Editing a minibinder against a DUF2867 protein

The target was a DUF2867 domain-containing protein from Amycolatopsis.

Target sequence: MRRMPVTEGLRAACTLPRIDRGTAFAATIPEFPGKSPEEWARAVFEGAPAPVRVFLRAAWRCGLGVHLGPFPSAEFVLGNEIVRTGDGSVTLEMRGPLLAAQNVVAVAGSTLEWATFLDFRGVAGRVLWSLAEPVHHRLLPALARRAAS

Starting binder sequence: GEEEDERELRGLFRALLIGVVIMRYARKEVIRLLASGHEDEAVEVLRRAKGLMKKVMKEMIERYEDSKNPNVRFLVDIFREIVEDN

In silico complex, binder last:
Amino acid sequence: MRRMPVTEGLRAACTLPRIDRGTAFAATIPEFPGKSPEEWARAVFEGAPAPVRVFLRAAWRCGLGVHLGPFPSAEFVLGNEIVRTGDGSVTLEMRGPLLAAQNVVAVAGSTLEWATFLDFRGVAGRVLWSLAEPVHHRLLPALARRAAS
Amino acid sequence: GEEEDERELRGLFRALLIGVVIMRYARKEVIRLLASGHEDEAVEVLRRAKGLMKKVMKEMIERYEDSKNPNVRFLVDIFREIVEDN
């Protein structure tokens, strides 16, 4: 996965009341058999190795202080709530007292695009995310590459 | 064999949990310090937490660099990228 600009299309799929931080990545994926954006989100997060899945949930819930839903679930992707399904995208959300985050997963032809948007509740939320962001920038692209293999 | 693979996975999982504990501690301390108006101290807590997390990653790289377990190698490679990109 390569870093890309956050496009208007990705931003438009985000439903946070404000966006304080946004980053996006793109990867080449097989066009056939096609996966929906939700199926890609599940392949990336839920298809991760078991210790990585446990780590992700623990880091989100205990590290960032966000609330997670169940896994497995039709309404949640590894505990991230499905809050919007578009014609080529899905929007996942987790929120807590210091921040809310949305992951927008979009498929366009042979390109998978993944944006992460943050709405910080004050300086504490921004500071907390700065601790997680280096891991996010390396782990997410690696999981997406693994899922596309 | 299979017992060695399980031991490696447990060790790596324990290291990941240490990282989560560091992050939780940093979150709680930063909230407390910012609420008291101690911004410089909150920044220092983050710096130390980042340093501790990198130290844990470096130890995992050294400990498991020769592992044949694909899941262990996947995480070690990610840790190496994080540590080396700084």
């Amino acid at each position: 996965m390569r870093r890309m600009p956050v496009t208007e299309g990705l931003r438009a799929a985000c439903t946070l009341p404000r966006i304080d931080r946004g980053t996006a990545f793109a990867a080449t994926i097989p066009e056939f058999p096609g996966k929906s954006p939700e199926e890609w989100a599940r392949a990336v997060f839920e298809g991760a190795p078991a210790p990585v899945r446990v780590f992700l949930r623990a880091a989100w819930r205990c590290g960032l202080g966000v609330h997670l839903g169940p896994f497995p679930s039709a309404e949640f992707v590894l505990g991230n709530e499905i809050v919007r399904t578009g014609d080529g995208s899905v929007t996942l959300e987790m929120r807590g007292p210091l921040l809310a985050a949305q992951n927008v997963v979009a498929v366009a032809g042979s390109t998978l695009e993944w944006a992460t948007f943050l709405d910080f509740r004050g300086v504490a939320g921004r500071v907390l995310w700065s601790l997680a962001e280096p891991v996010h920038h390396r782990l997410l692209p690696a999981l997406a590459r693994r899922a596309a293999s | 064999g299979e017992e060695e693979d399980e031991r490696e996975l447990r060790g790596l999982f324990r290291a990941l949990l240490i990282g989560v504990v560091i992050m939780r501690y940093a979150r709680k301390e930063v909230i407390r310090l910012l609420a008291s108006g101690h911004e410089d101290e909150a920044v220092e807590v983050l710096r130390r937490a980042k340093g501790l997390m990198k130290k844990v990653m470096k130890e995992m790289i050294e400990r498991y660099e020769d592992s044949k377990n694909p899941n262990v190698r996947f995480l070690v490679d990610i840790f190496r990228e994080i540590v080396e990109d700084n």

Nothing was measured in a lab: every structure and every effect described here was a computed prediction.

The first mutant carried A49S in the binder's second helix, where alanine only grazed target L131. It behaved as an improved binder in the prediction and became the parent sequence. Serine also just brushed L131, and binder R27 lost its contact with target L64, so the contacts did not explain the gain.

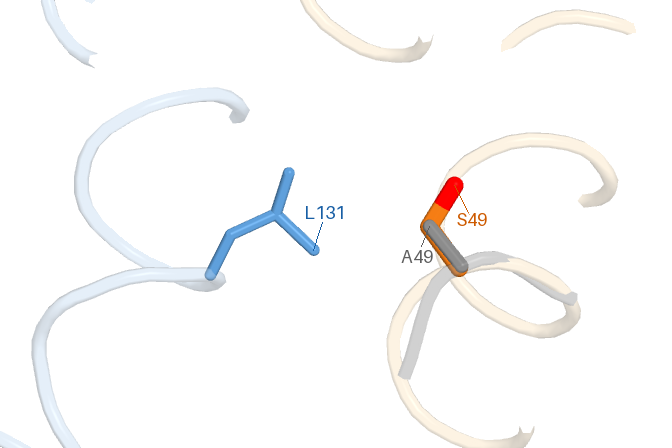
The A49S edit beside target L131, with the old side chain in gray, the new one in orange and the target in blue. Throughout, dashed lines are the polar contacts of just the one model drawn; some don't hold up in repeat predictions, and the text doesn't count them.

The edit A42M, also in the second helix, replaced an alanine that had no lasting contact with the target. When introduced into this binder, it improved predicted binding and was carried forward. Methionine rested against target V123 and A124, and binder V30 and S49 gained packing on target A124 and L131, respectively, although some contacts elsewhere were lost. The longer nonpolar side chain probably reached a hydrophobic patch that alanine could not.

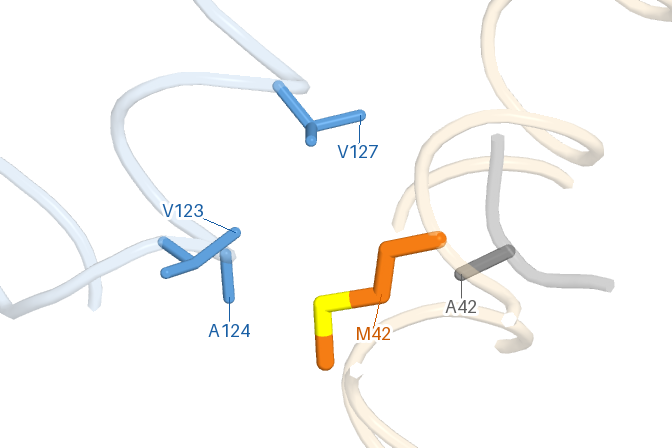
The A42M edit with target V123, A124 and V127.

In the first helix, R27Q changed an arginine that hydrogen-bonded to the backbone of target C62 and G63 and lay against target G65, L98 and L128. Predicted affinity stayed about level, and the parent sequence was kept. Glutamine preserved all of these contacts except the one with G65. This suggested that a hydrogen-bond donor on a flexible stem could serve here without a positive charge.

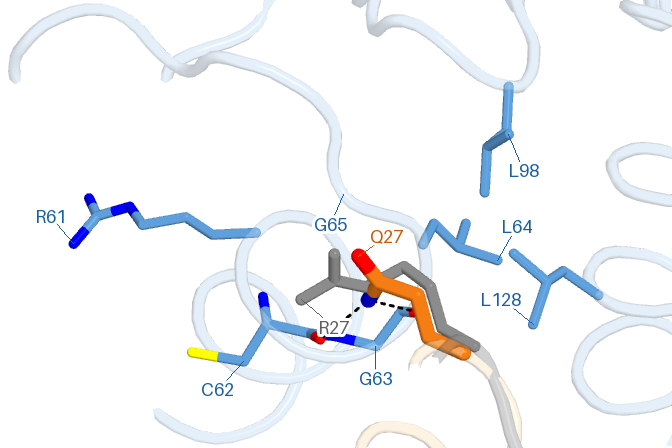
The R27Q edit with target C62, G63, G65, L98 and L128.

The next mutant combined R27F with M42G, replacing both that arginine and the methionine that covered target V123 and A124. It behaved as a severely compromised binder in the prediction and was dropped. It could not be placed on the target with confidence. Phenylalanine has no side-chain hydrogen-bond donor and glycine has no side chain to pack, so either edit, or both, could have been responsible.

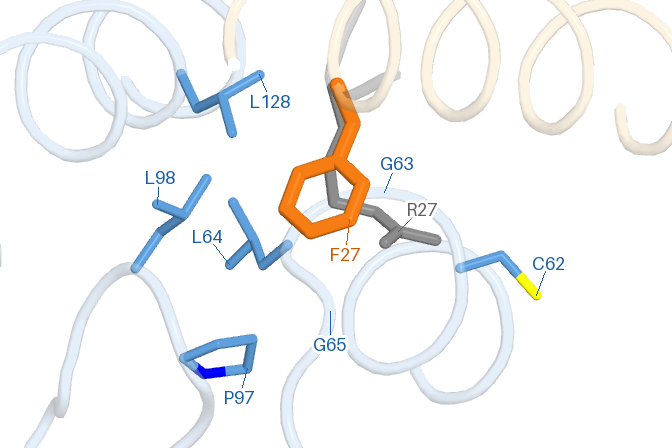
The R27F edit with target C62, G63, L98 and L128.

The edit A26H altered a first-helix alanine that lightly touched target L128 and L131. Introducing it greatly impaired predicted binding, and the parent sequence stood. No reliable bound arrangement emerged. A bulky, polar ring may have been hard to accommodate so close to those leucines.

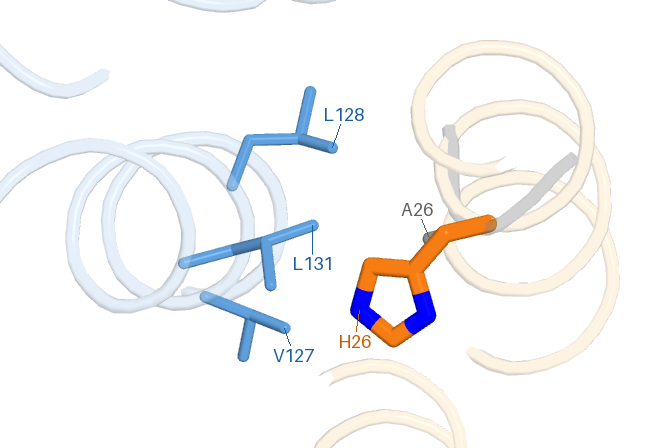
The A26H edit with target V127, L128 and L131.

One turn earlier on that helix, M23K replaced a methionine nestled against target G63 and L64. Predicted affinity fell sharply, and the edit was discarded. The modelled complex was too uncertain to show new contacts. Lysine is long and flexible like methionine, so the likely problem was its charge in a nonpolar site.

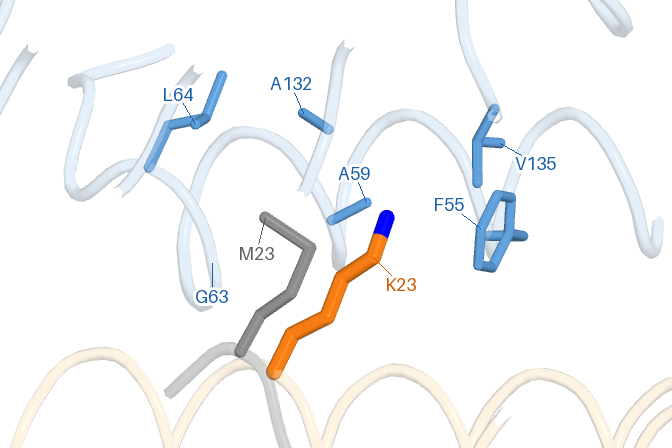
The M23K edit with target F55, A59, G63 and L64.

In the third helix, I78F changed an isoleucine that sat against target L139 and A142. This mutant was predicted to be a much weaker binder and was not kept. Phenylalanine touched target V135, R138 and L139, while binder M42, S49 and I82 lost their packing on target V123, L131 and P134, respectively. Other contacts formed, but the large ring may have nudged the helices out of their earlier fit.

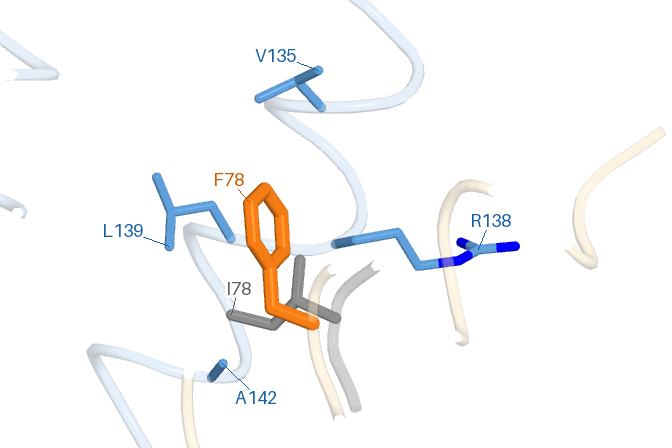
The I78F edit with target V135, R138, L139 and A142.

The edit V30D replaced a first-helix valine in contact with target A124 and V127. In this binder it severely impaired predicted binding and was set aside. The mutant had no dependable position on the target. Burying a carboxylate against nonpolar side chains is costly, and aspartate is also a poor helix former, so both effects may have contributed.

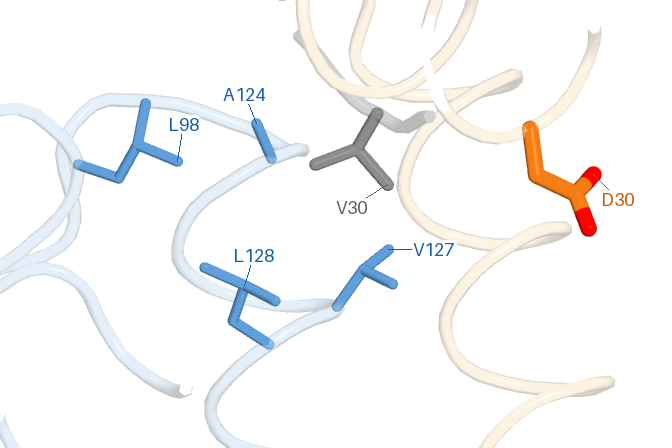
The V30D mutant laid onto the earlier design's pose, with target L98, A124, V127 and L128.

With A26G, the binder alanine that skimmed target L128 and L131 was changed again. Predicted affinity dropped steeply, so alanine stayed. No trustworthy complex was obtained. Glycine may have loosened the helix or removed a useful methyl group. Together with A26H, this suggested that the position needed a small, helix-favoring side chain, despite its slight contact with the target.

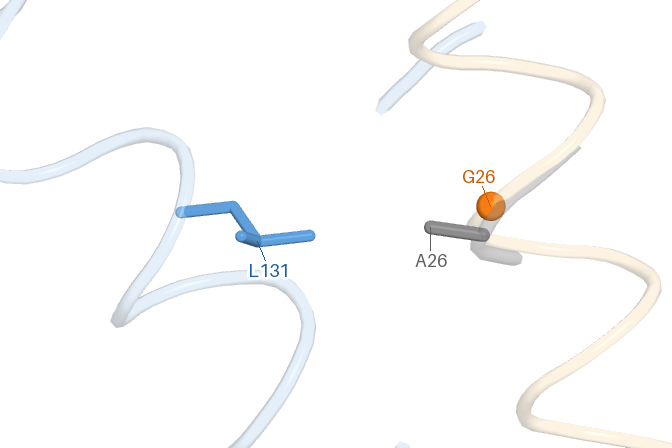
The A26G edit with target L131.

The edit I78V returned to the third-helix isoleucine lying against target L139 and A142. The mutant behaved as an improved binder in the prediction and became the parent sequence. Valine packed against target R138 and L139, and binder F74 regained a contact with target R146 that had been lost with A42M. Given the result with phenylalanine, space here was probably limited, and a smaller side chain may have let the helix settle more comfortably.

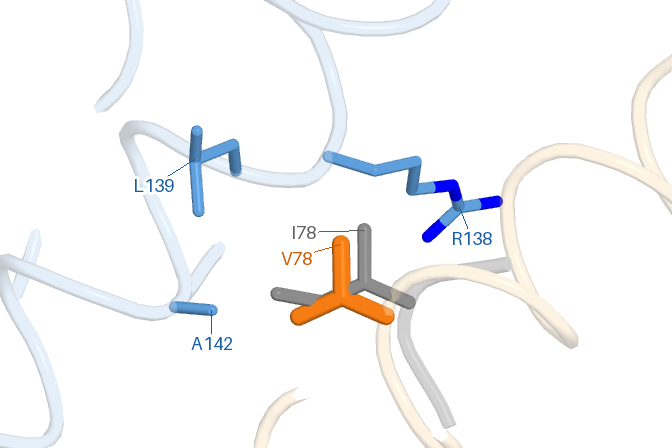
The I78V edit with target R138, L139 and A142.

In the second helix, E39K reversed the charge of a glutamate that touched target V123. Introducing it had no clear effect on predicted binding, and it was not adopted. Lysine made no stable target contact, but binder V30 picked up target V127, and binder L34 met target V123 and A124. The glutamate's contact was probably dispensable or offset by this nearby packing.

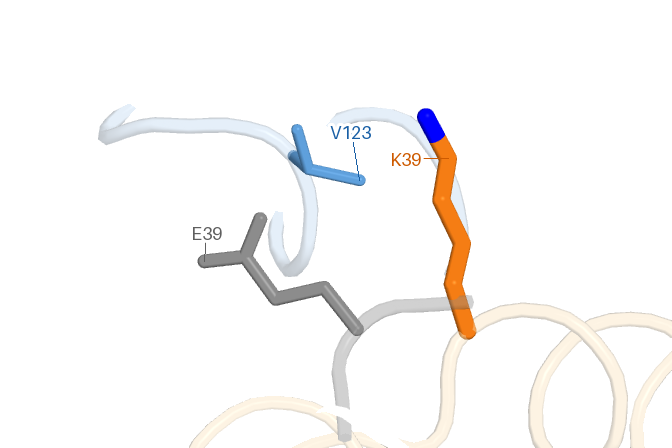
The E39K edit with target V123.

Further along that helix, M53W replaced a methionine resting on target L131. Predicted affinity was essentially flat, leaving the parent sequence in place. Tryptophan kept L131 and also reached target F55 and V135. Meanwhile, binder E81 lost a salt bridge to target R138, and binder N86 left target P134. The wider hydrophobic contact may have been cancelled by those losses.

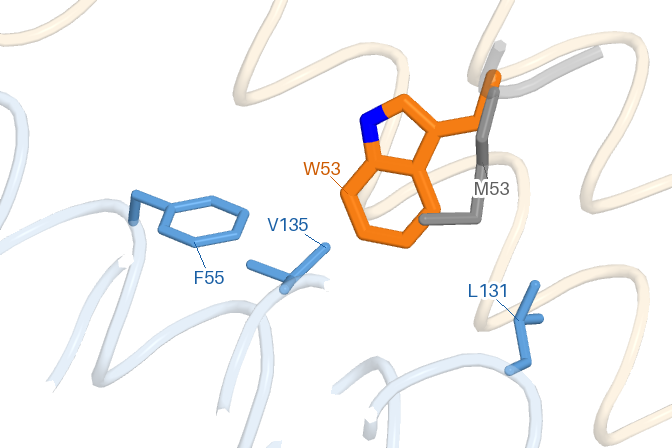
The M53W edit with target F55, L131 and V135.

The edit S49M changed the second-helix serine, which by then packed against target L131. The mutant was predicted to bind about as well as the parent sequence, so serine was retained. Methionine found no consistent partner, and packing around target V123, A124 and V127 shifted toward binder V30 and L34. Since such different side chains fared alike, a specific role for the serine hydroxyl seemed doubtful.

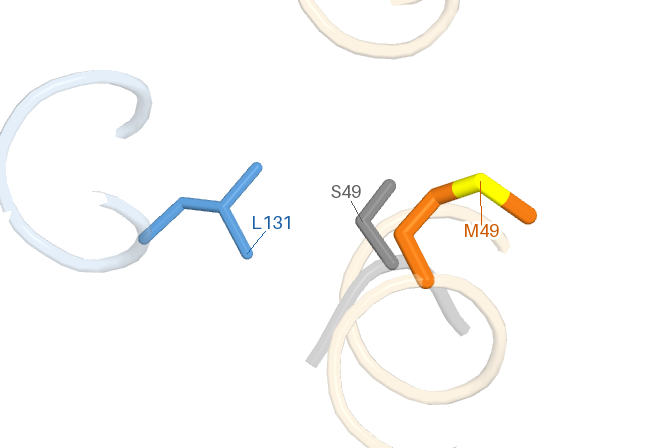
The S49M edit with target L131.

In the first helix, L16M replaced a leucine that leaned on target F55. When introduced, it left predicted binding about the same and was not carried forward. Methionine made the same contact, suggesting that either nonpolar side chain could cover the aromatic ring.

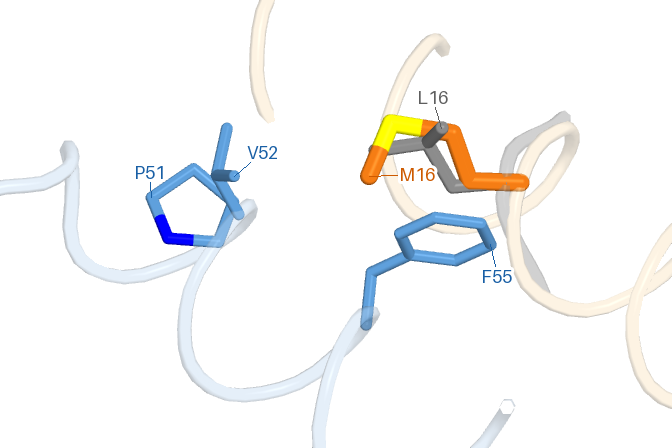
The L16M edit with target P51, V52 and F55.

Another mutant paired L46I in the second helix with N71D in the third. The leucine had contacted target V127, S130 and L131, and the asparagine had only brushed target P49. Predicted affinity went up, and both edits entered the parent sequence. Isoleucine kept target V127 and L131, while aspartate lightly touched target P49 and R146. Binder K50 gained a hydrogen bond to the backbone of target S130 and binder V30 gained target V127, although binder E81 and N86 lost their contacts with target R138 and P134. Repacking around isoleucine or attraction between aspartate and target R146 could have helped, but neither edit was tested alone.

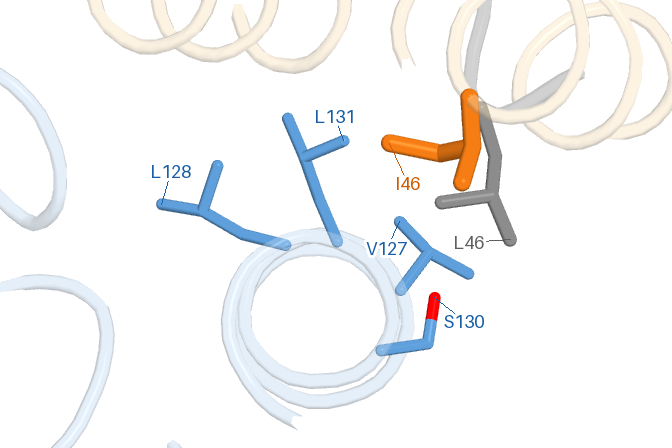
The L46I edit with target V127, L128, S130 and L131.

The edit R24S shortened a first-helix arginine that lay against target C62. The mutant behaved as an equivalent binder in the prediction, and the parent sequence was unchanged. Serine still touched C62 and added a hydrogen bond to its backbone. The arginine's length and charge therefore seemed replaceable.

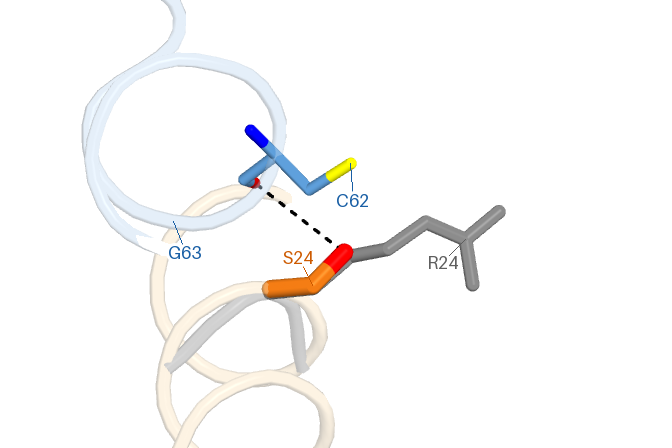
The R24S edit with target C62 and G63.

On the same helix, I31T replaced an isoleucine packed against target L98. Introducing it made little difference to predicted binding, and isoleucine was kept. Threonine barely reached L98, and binder R27 also lost that contact while gaining packing on target G63. Binder L34 and E39 picked up target A124 and V123, respectively, which may have compensated.

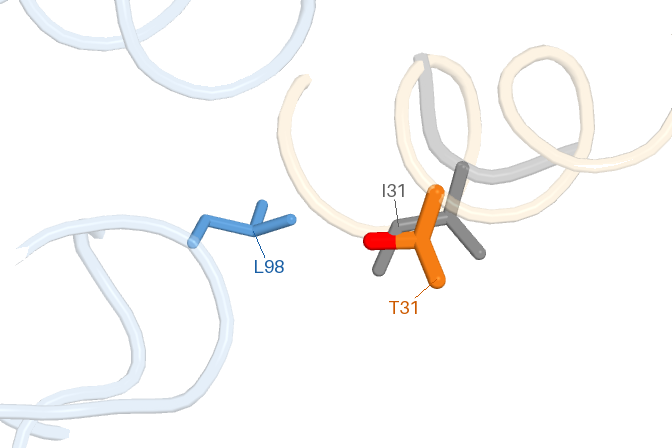
The I31T edit with target L98.

The edits L12I and I46L came together. The first-helix leucine had no regular target contact, and the second-helix isoleucine touched target V127 and L131. Predicted affinity held roughly steady, and neither edit was adopted. Binder I12 still had no stable partner, and the restored L46 covered the same target residues as isoleucine. Among other shifts, the hydrogen bond from binder K50 to target S130 disappeared. This hinted that neither that bond nor isoleucine at 46 was essential, although the accompanying L12I prevented crediting the earlier gain to N71D alone.

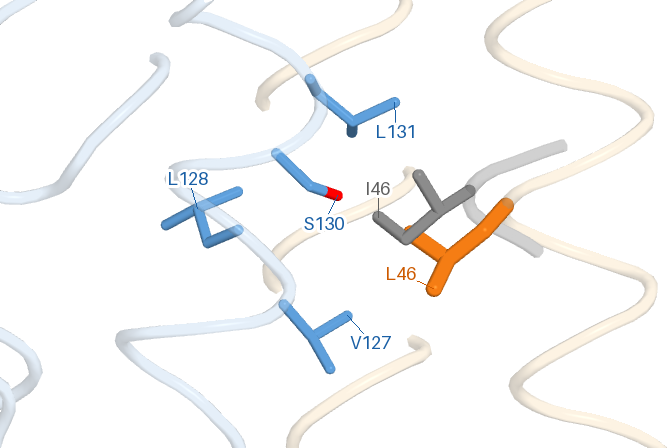
The I46L edit with target V127, L128, S130 and L131.

The best design carried A42M, L46I, A49S, N71D and I78V. It was predicted to bind far better than the starting binder, and its interface was modelled with confidence.

Final binder sequence: GEEEDERELRGLFRALLIGVVIMRYARKEVIRLLASGHEDEMVEVIRRSKGLMKKVMKEMIERYEDSKNPDVRFLVDVFREIVEDN

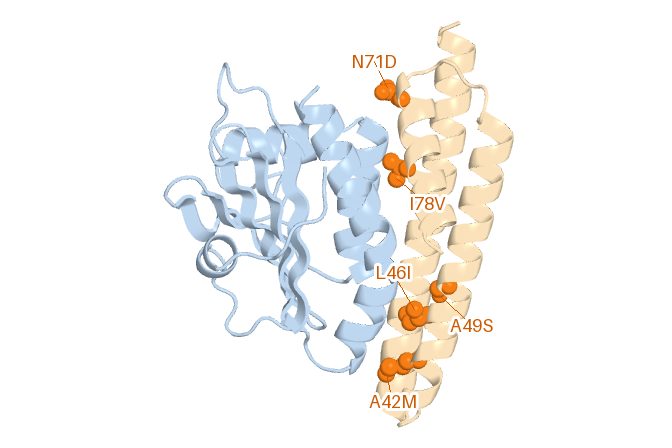
The whole final complex, with the target in pale blue, the binder in pale orange and the side chains that differ from the start as orange spheres.

Overall, the predictions favored a largely hydrophobic face spread over three helices. On the first helix, binder F13, L16 and V20 covered the target surface from P51 to A59, with leucine or methionine accepted at 16. Binder positions 23 and 30 favored nonpolar residues, and 26 favored alanine over both a larger and a smaller replacement. At 27, arginine or glutamine could donate a hydrogen bond to the target backbone at C62. Binder positions 24 and 31 tolerated smaller polar residues.

On the second helix, the predictions favored methionine at 42 to reach target V123 and A124, with leucine or isoleucine at 46 against target V127 and L131. Serine did better than alanine at binder position 49 for unclear reasons, and methionine matched it. On the third helix, compact valine was preferred at 78 beside target L139. Binder F74 and I82 supplied the surrounding packing, and binder E81 and D85 formed salt bridges with target R145 and R138, respectively, although these positions were never edited.

The predictions argued against lysine at binder position 23, aspartate at 30, histidine or glycine at 26, phenylalanine at 78, and R27F combined with M42G. They favored side chains sized to the available space, with charge kept away from the target's nonpolar patches.